Researcher: The target is a DUF3293 domain-containing protein from Leptospira.

Target sequence: MDSYLKTRYLVFEPNLSIFAESFNPTLDRFLKEHGKKEWAYLTAFNPRSEVISSEKNRRRNDELKQELDGYSIFEGEGKGDDPDWIPESSFLVLGISERKAILLGKKFQQNAILIGRIGCRSKLKFLY

Starting minibinder: SRLRRLYYEFVRMPFDAIKRFRRTFKRAQENGASGEELEAIRRHRDELFKLFGEIGDEFQRAL

Predicted structure:
């Protein structure tokens, strides 16, 4: 597995690890339990891949969470191999369309988001 | 498949570009770069990400 593909997209509860471009039977079962077929993994941290203060990142995620009102969301963090990289607090969002996830990712100036469907490989979608 | 293998090779590039952008930008700040110099680094990032988005879209349409 390439080093880029080793980023861990963690969900705290239920305890899940998601990797880009991979099947995930545990996530598939979780989706089925919630009657959902689509999902996204979103953050508002570090817009345009530029590192900003923890306070600004927290505030941006509060705004993203408000935009996700009405969805089932589950907190997590994206974690790379770089020991100097602060994990990015994130949300697993169930039942969100790819189009809506892309809209939100662009609104919060994200370079890429992770999206998927039940039974399929997760996809790393580049937004810009 | 052959197309998927090419895609996996492609997706390394945006990740590496992010790491290079962050390193370059941080070093420029530490060396006292002007706002104009920092904006030039951001513009280069934006050009690369736009290209990566276009290439990524082509892969997603074919896969």

Modeller: All structures and binding outcomes here are predictions, not measurements.

Researcher: The first round is D57E. Binder Asp57 forms a salt bridge with target Lys125. What happens?

Modeller: The modelled interface deteriorates, and no reliable pose emerges. Glutamate keeps the charge but adds a carbon, so this bridge may depend on reach.

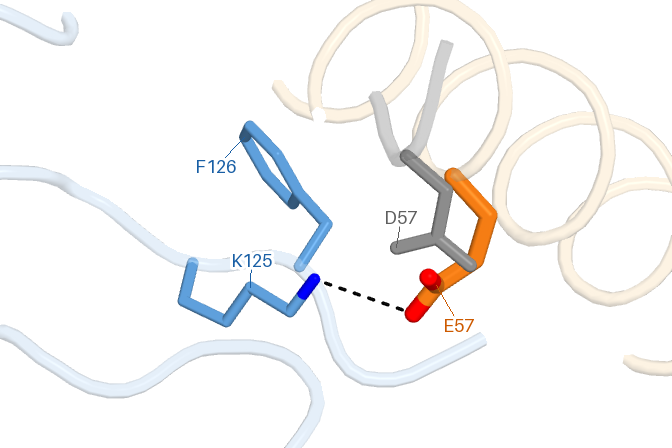
D57E near target Lys125 and Phe126, with the old side chain gray, the new one orange and target residues blue. In every panel, a dashed line is a polar contact in that particular model; the description keeps to bonds found in a majority of the models.

Researcher: What about R12L, R42K and D57L? Arg12 grazes target Asp2, while Arg42 and Asp57 pair with target Glu50 and Lys125.

Modeller: The set is computed to be strongly unfavorable, leaving the placement uncertain. Leucine cannot form a salt bridge at 57, a plausible cost, though no substitution is isolated.

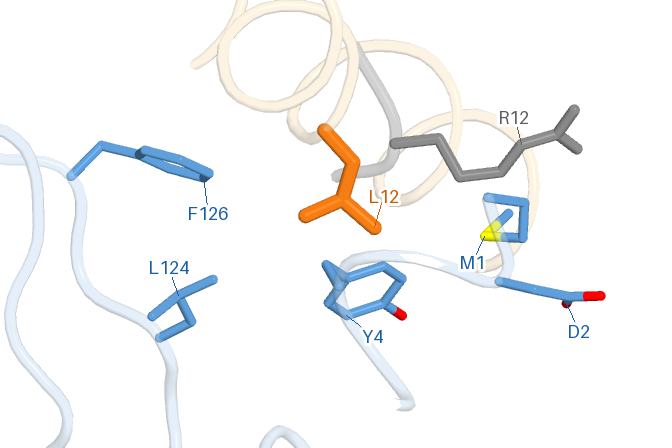
R12L near target Asp2 and Tyr4.

Researcher: Next are F21Q and G53R. Phe21 rests against target Ser49 and Glu50, and Gly53 brushes target Phe126 and Tyr128.

Modeller: The modelled interface deteriorates sharply, with no dependable pose. Losing the ring's packing or fitting in a long arginine could be responsible.

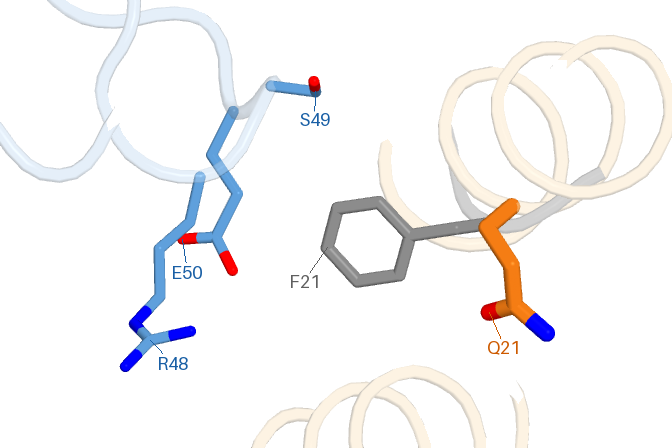
F21Q beside target Arg48, Ser49 and Glu50.

Researcher: And I18A alone? Ile18 lies against target Ser49.

Modeller: That is computed to be very unfavorable, and the binder finds no clear placement. Alanine probably leaves empty the space that the branched side chain fills.

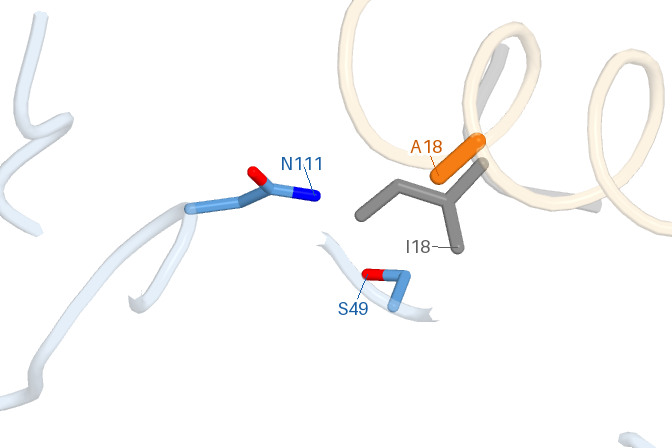
I18A near target Ser49 and Asn111.

Researcher: Take P14A, F49T and K50L. Pro14 touches target Phe126, Phe49 meets target Ser49 and Asn111, and Lys50 skims target Tyr128.

Modeller: The modelled interface is about unchanged, so the starting design remains the template. Ala14 still touches Phe126, Thr49 makes only glancing contacts, and Leu50 settles against Tyr128. Binder Lys19 gains a salt bridge to target Asp81, while binder Ile18 leaves target Ser49. Gains and losses may cancel.

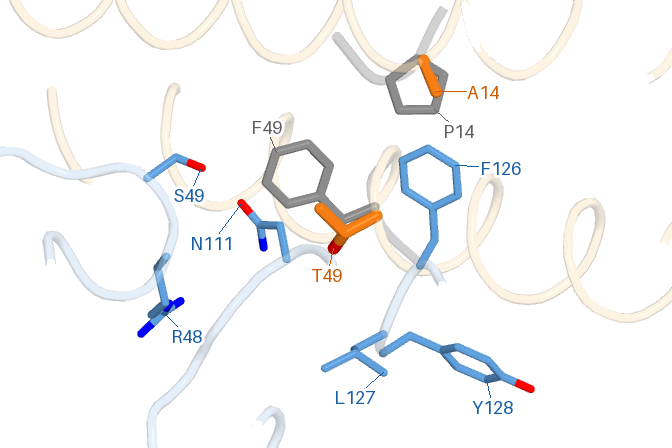
F49T and P14A near target Ser49, Asn111 and Phe126.

Researcher: How do F21K and L63W fare? Phe21 contacts target Ser49 and Glu50, and Leu63, the binder's last residue, has no steady partner.

Modeller: They are computed to be highly unfavorable, without a trustworthy pose. Lysine could in principle pair with Glu50, but may replace the ring's packing poorly. The tryptophan could also contribute.

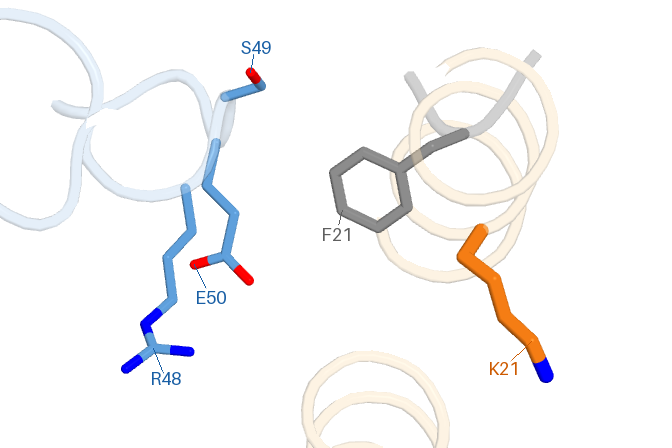
F21K beside target Ser49 and Glu50.

Researcher: Then K50I with L63K? Lys50 only grazes target Tyr128, and Leu63 makes no lasting target contact.

Modeller: The modelled interface deteriorates greatly, and the pose becomes uncertain. Such sparse contacts do not explain it.

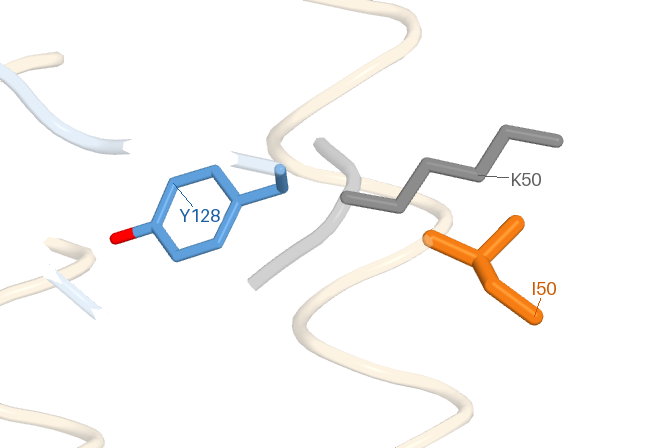
K50I next to target Tyr128.

Researcher: What of L63V by itself, at that same unpartnered position?

Modeller: It is computed to be unfavorable. Val63 also stays clear of the target, while binder Arg12 and Phe15 gain contacts with target Tyr4 and Leu124. The contacts offer no reason for the decline.

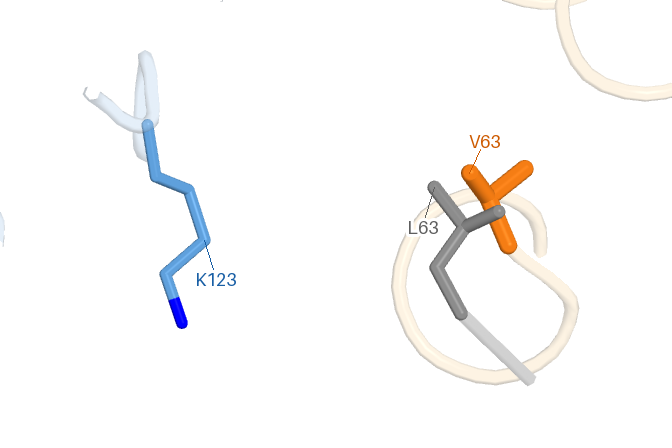
L63V with target Lys123.

Researcher: R12W replaces the arginine that lightly touches target Asp2.

Modeller: The modelled interface deteriorates severely, and no convincing pose remains. A bulky, rigid ring may suit the target's acidic N-terminal stretch less than a flexible positive side chain.

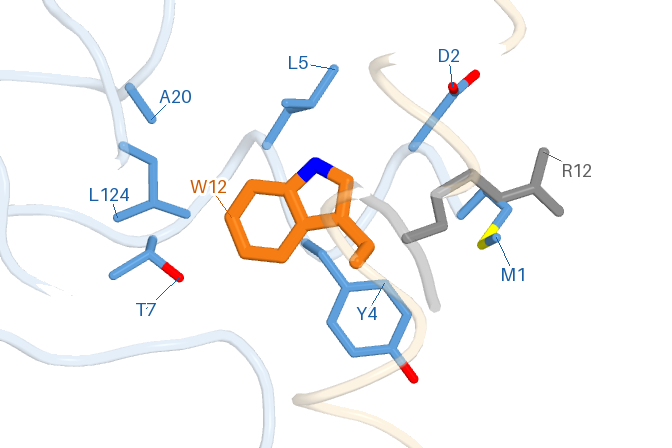
R12W near target Asp2, Tyr4 and Leu5.

Researcher: Suppose R12V, F21Y and D57E come together. The old residues contact target Asp2, the Ser49 and Glu50 pair, and Lys125, respectively.

Modeller: This round is computed to be strongly unfavorable, with the placement unresolved. D57E is already unfavorable alone, so little can be concluded about the valine or tyrosine.

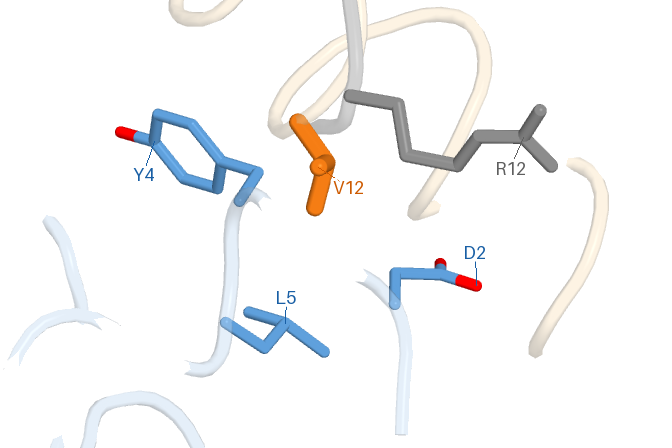
R12V laid onto the earlier design's pose, near target Asp2, Tyr4 and Leu5.

Researcher: What does G56S do? Gly56, in the binder's second helix, has no steady target contact.

Modeller: The modelled interface improves, and this becomes the template. Ser56 sits against target Phe126, and binder Glu54 and Asp57 now reach target Tyr128, the latter by a hydrogen bond. A small side chain probably fills a gap, and may also steady the helix better than glycine.

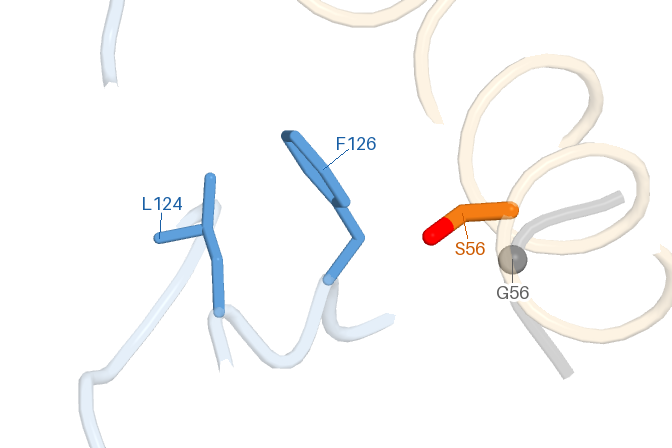
G56S beside target Leu124 and Phe126.

Researcher: Now Y8D. Tyr8 lies against target Leu5 and Glu21.

Modeller: It is computed to be very unfavorable. Asp8 loses that packing and puts a negative charge near Glu21, which likely repels it. Binder Arg4 gains a salt bridge to Glu21, apparently too little to compensate.

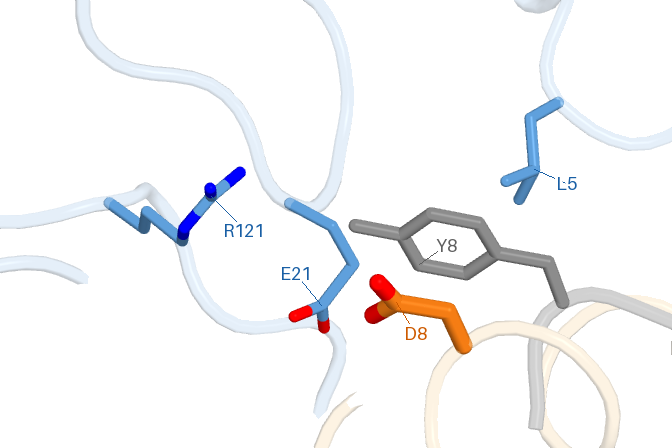
Y8D near target Leu5, Glu21 and Arg121.

Researcher: Consider I18S, F21A and D46Q. In this template Ile18 touches target Tyr4, Ser49 and Trp85, Phe21 touches target Glu50, and Asp46 brushes target Arg48.

Modeller: The modelled interface deteriorates heavily, with no reliable pose. Two nonpolar side chains shrink at once, which fits the I18A result without singling out a cause.

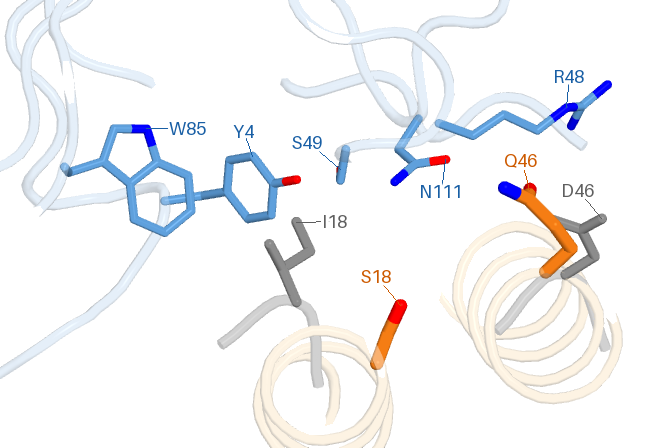
I18S and D46Q laid onto the earlier design's pose, near target Arg48, Ser49 and Trp85.

Researcher: And R45D, F49K and G53L? Arg45 bridges to target Glu50 and hydrogen-bonds to the backbone of target Arg48. Phe49 meets target Asn111, and Gly53 skims target Phe126 and Tyr128.

Modeller: Together they are computed to be highly unfavorable, and the placement is unclear. Reversing the charge facing Glu50 is a likely contributor, though the other two may matter.

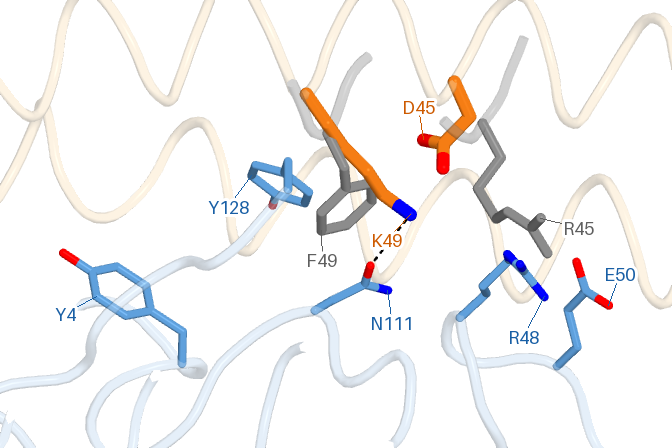
F49K and R45D near target Arg48, Glu50 and Asn111.

Researcher: What about E54V and Q60M? Glu54 rests on target Tyr128. Gln60 touches target Lys123 and hydrogen-bonds to the backbone of target Leu124.

Modeller: The modelled interface deteriorates sharply, leaving no dependable pose. Methionine lacks the amide for that bond, and valine suits helices poorly, so either could be costly.

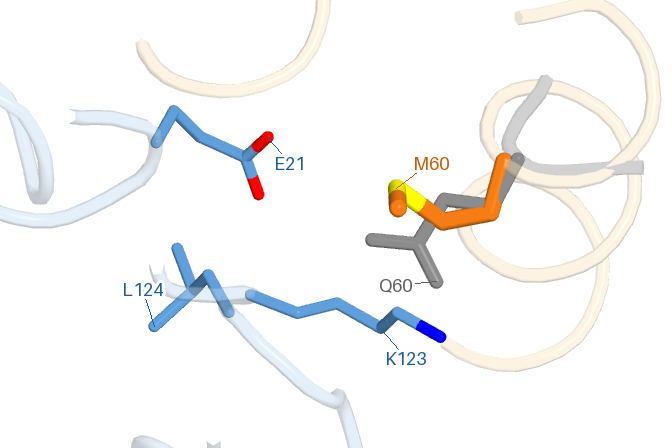
Q60M laid onto the earlier design's pose, near target Lys123 and Leu124.

Researcher: Next come F15L and G53K. Phe15 contacts target Asp2, Ser3, Tyr4 and Trp85, while Gly53 just reaches target Phe126 and Tyr128.

Modeller: The pair is computed to be strongly favorable and joins Ser56 in the template. Leu15 keeps Ser3 and Tyr4, and Lys53 lies along target Phe126, Leu127 and Tyr128. Binder Arg22 and Asp46 gain salt bridges to target Glu88 and Arg48, though binder Glu54 and Asp57 lose Tyr128. Lysine's flexible carbon chain may cover the rings well. Yet arginine and leucine at 53 fare badly in other combinations, and neither substitution here can take the credit alone.

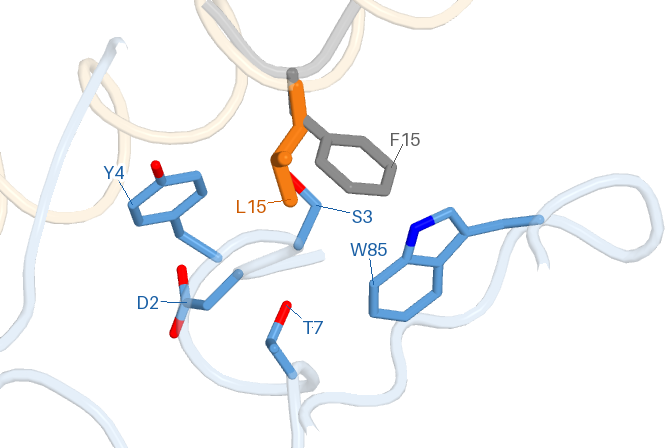
F15L near target Ser3, Tyr4 and Trp85.

Researcher: How about K19R with Q60M? Lys19 now touches target Asp82, and Gln60 grazes target Lys123 and Lys125.

Modeller: The modelled interface deteriorates greatly. Arg19 meets target Tyr4 and bridges to target Asp81, but Met60 has no steady partner. The pose shifts, and binder Ile18 and Arg22 lose their contacts with target Ser49. The new bridge may come at the expense of the overall fit.

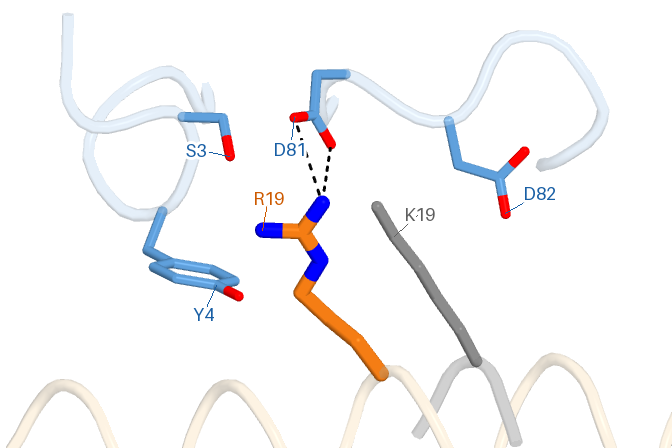
K19R near target Tyr4, Asp81 and Asp82.

Researcher: Take Y8L, F25L and F49M. Tyr8 contacts target Leu5 and Glu21, Phe25 contacts target Glu50, and Phe49 contacts target Asn111 and Phe126.

Modeller: The modelled interface improves, and all three enter the template. Leu8 keeps Glu21, Leu25 keeps Glu50, and Met49 touches the target only lightly. Binder Val11 and Leu15 gain packing on Phe126, while binder Ile18 and Phe21 leave target Ser49. Trimming three rings may let the first helix settle toward Phe126, though their separate effects are unknown.

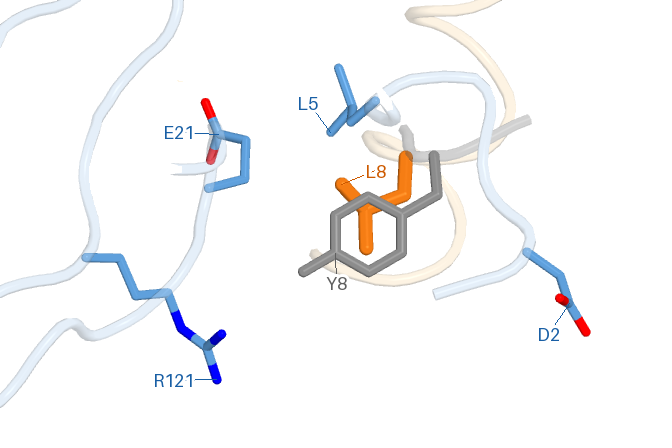
Y8L near target Leu5, Glu21 and Arg121.

Researcher: Which design is best overall?

Modeller: That one, carrying Y8L, F15L, F25L, F49M, G53K and G56S. Its modelled interface improves greatly over the start, and is predicted with confidence.

Final sequence: SRLRRLYLEFVRMPLDAIKRFRRTLKRAQENGASGEELEAIRRHRDELMKLFKEISDEFQRAL

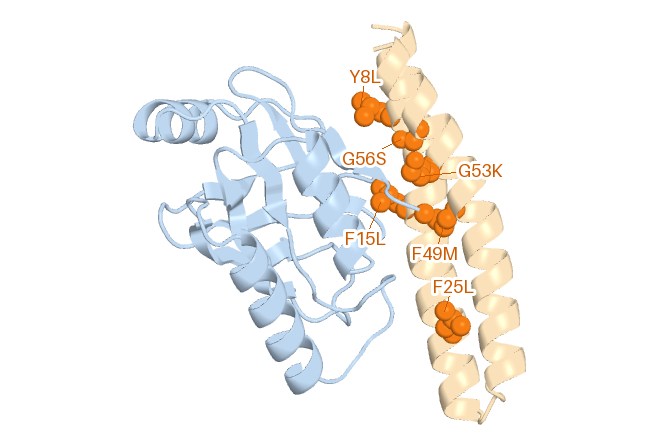
The final complex, with the target pale blue, the binder pale orange and side chains that differ from the start as orange spheres.

Researcher: What does this target want from a binder?

Modeller: The predictions favor close packing around target Phe126, supplied by binder Val11, Pro14, Leu15 and the long chain of Lys53. Leu15 also covers target Tyr4 and Leu124. Serine is preferred to glycine at binder position 56, and medium-sized nonpolar side chains work as a group at 8, 25 and 49.

Complementary charges surround that packing. Binder Arg4 pairs with target Glu21, Lys19 with target Asp81, Arg22 with target Asp82, and Arg42 and Arg45 with target Glu50. Binder Asp46 and Asp57 face target Arg48 and Lys125, and binder Gln60 hydrogen-bonds to the backbone of target Leu124.

Single substitutions argue against an acid at binder position 8, tryptophan at 12, shrinking Ile18, lengthening Asp57 and valine at 63. Every round replacing binder Phe21 or Gln60 is also computed to be unfavorable, though always alongside other substitutions, so keeping them is the cautious choice.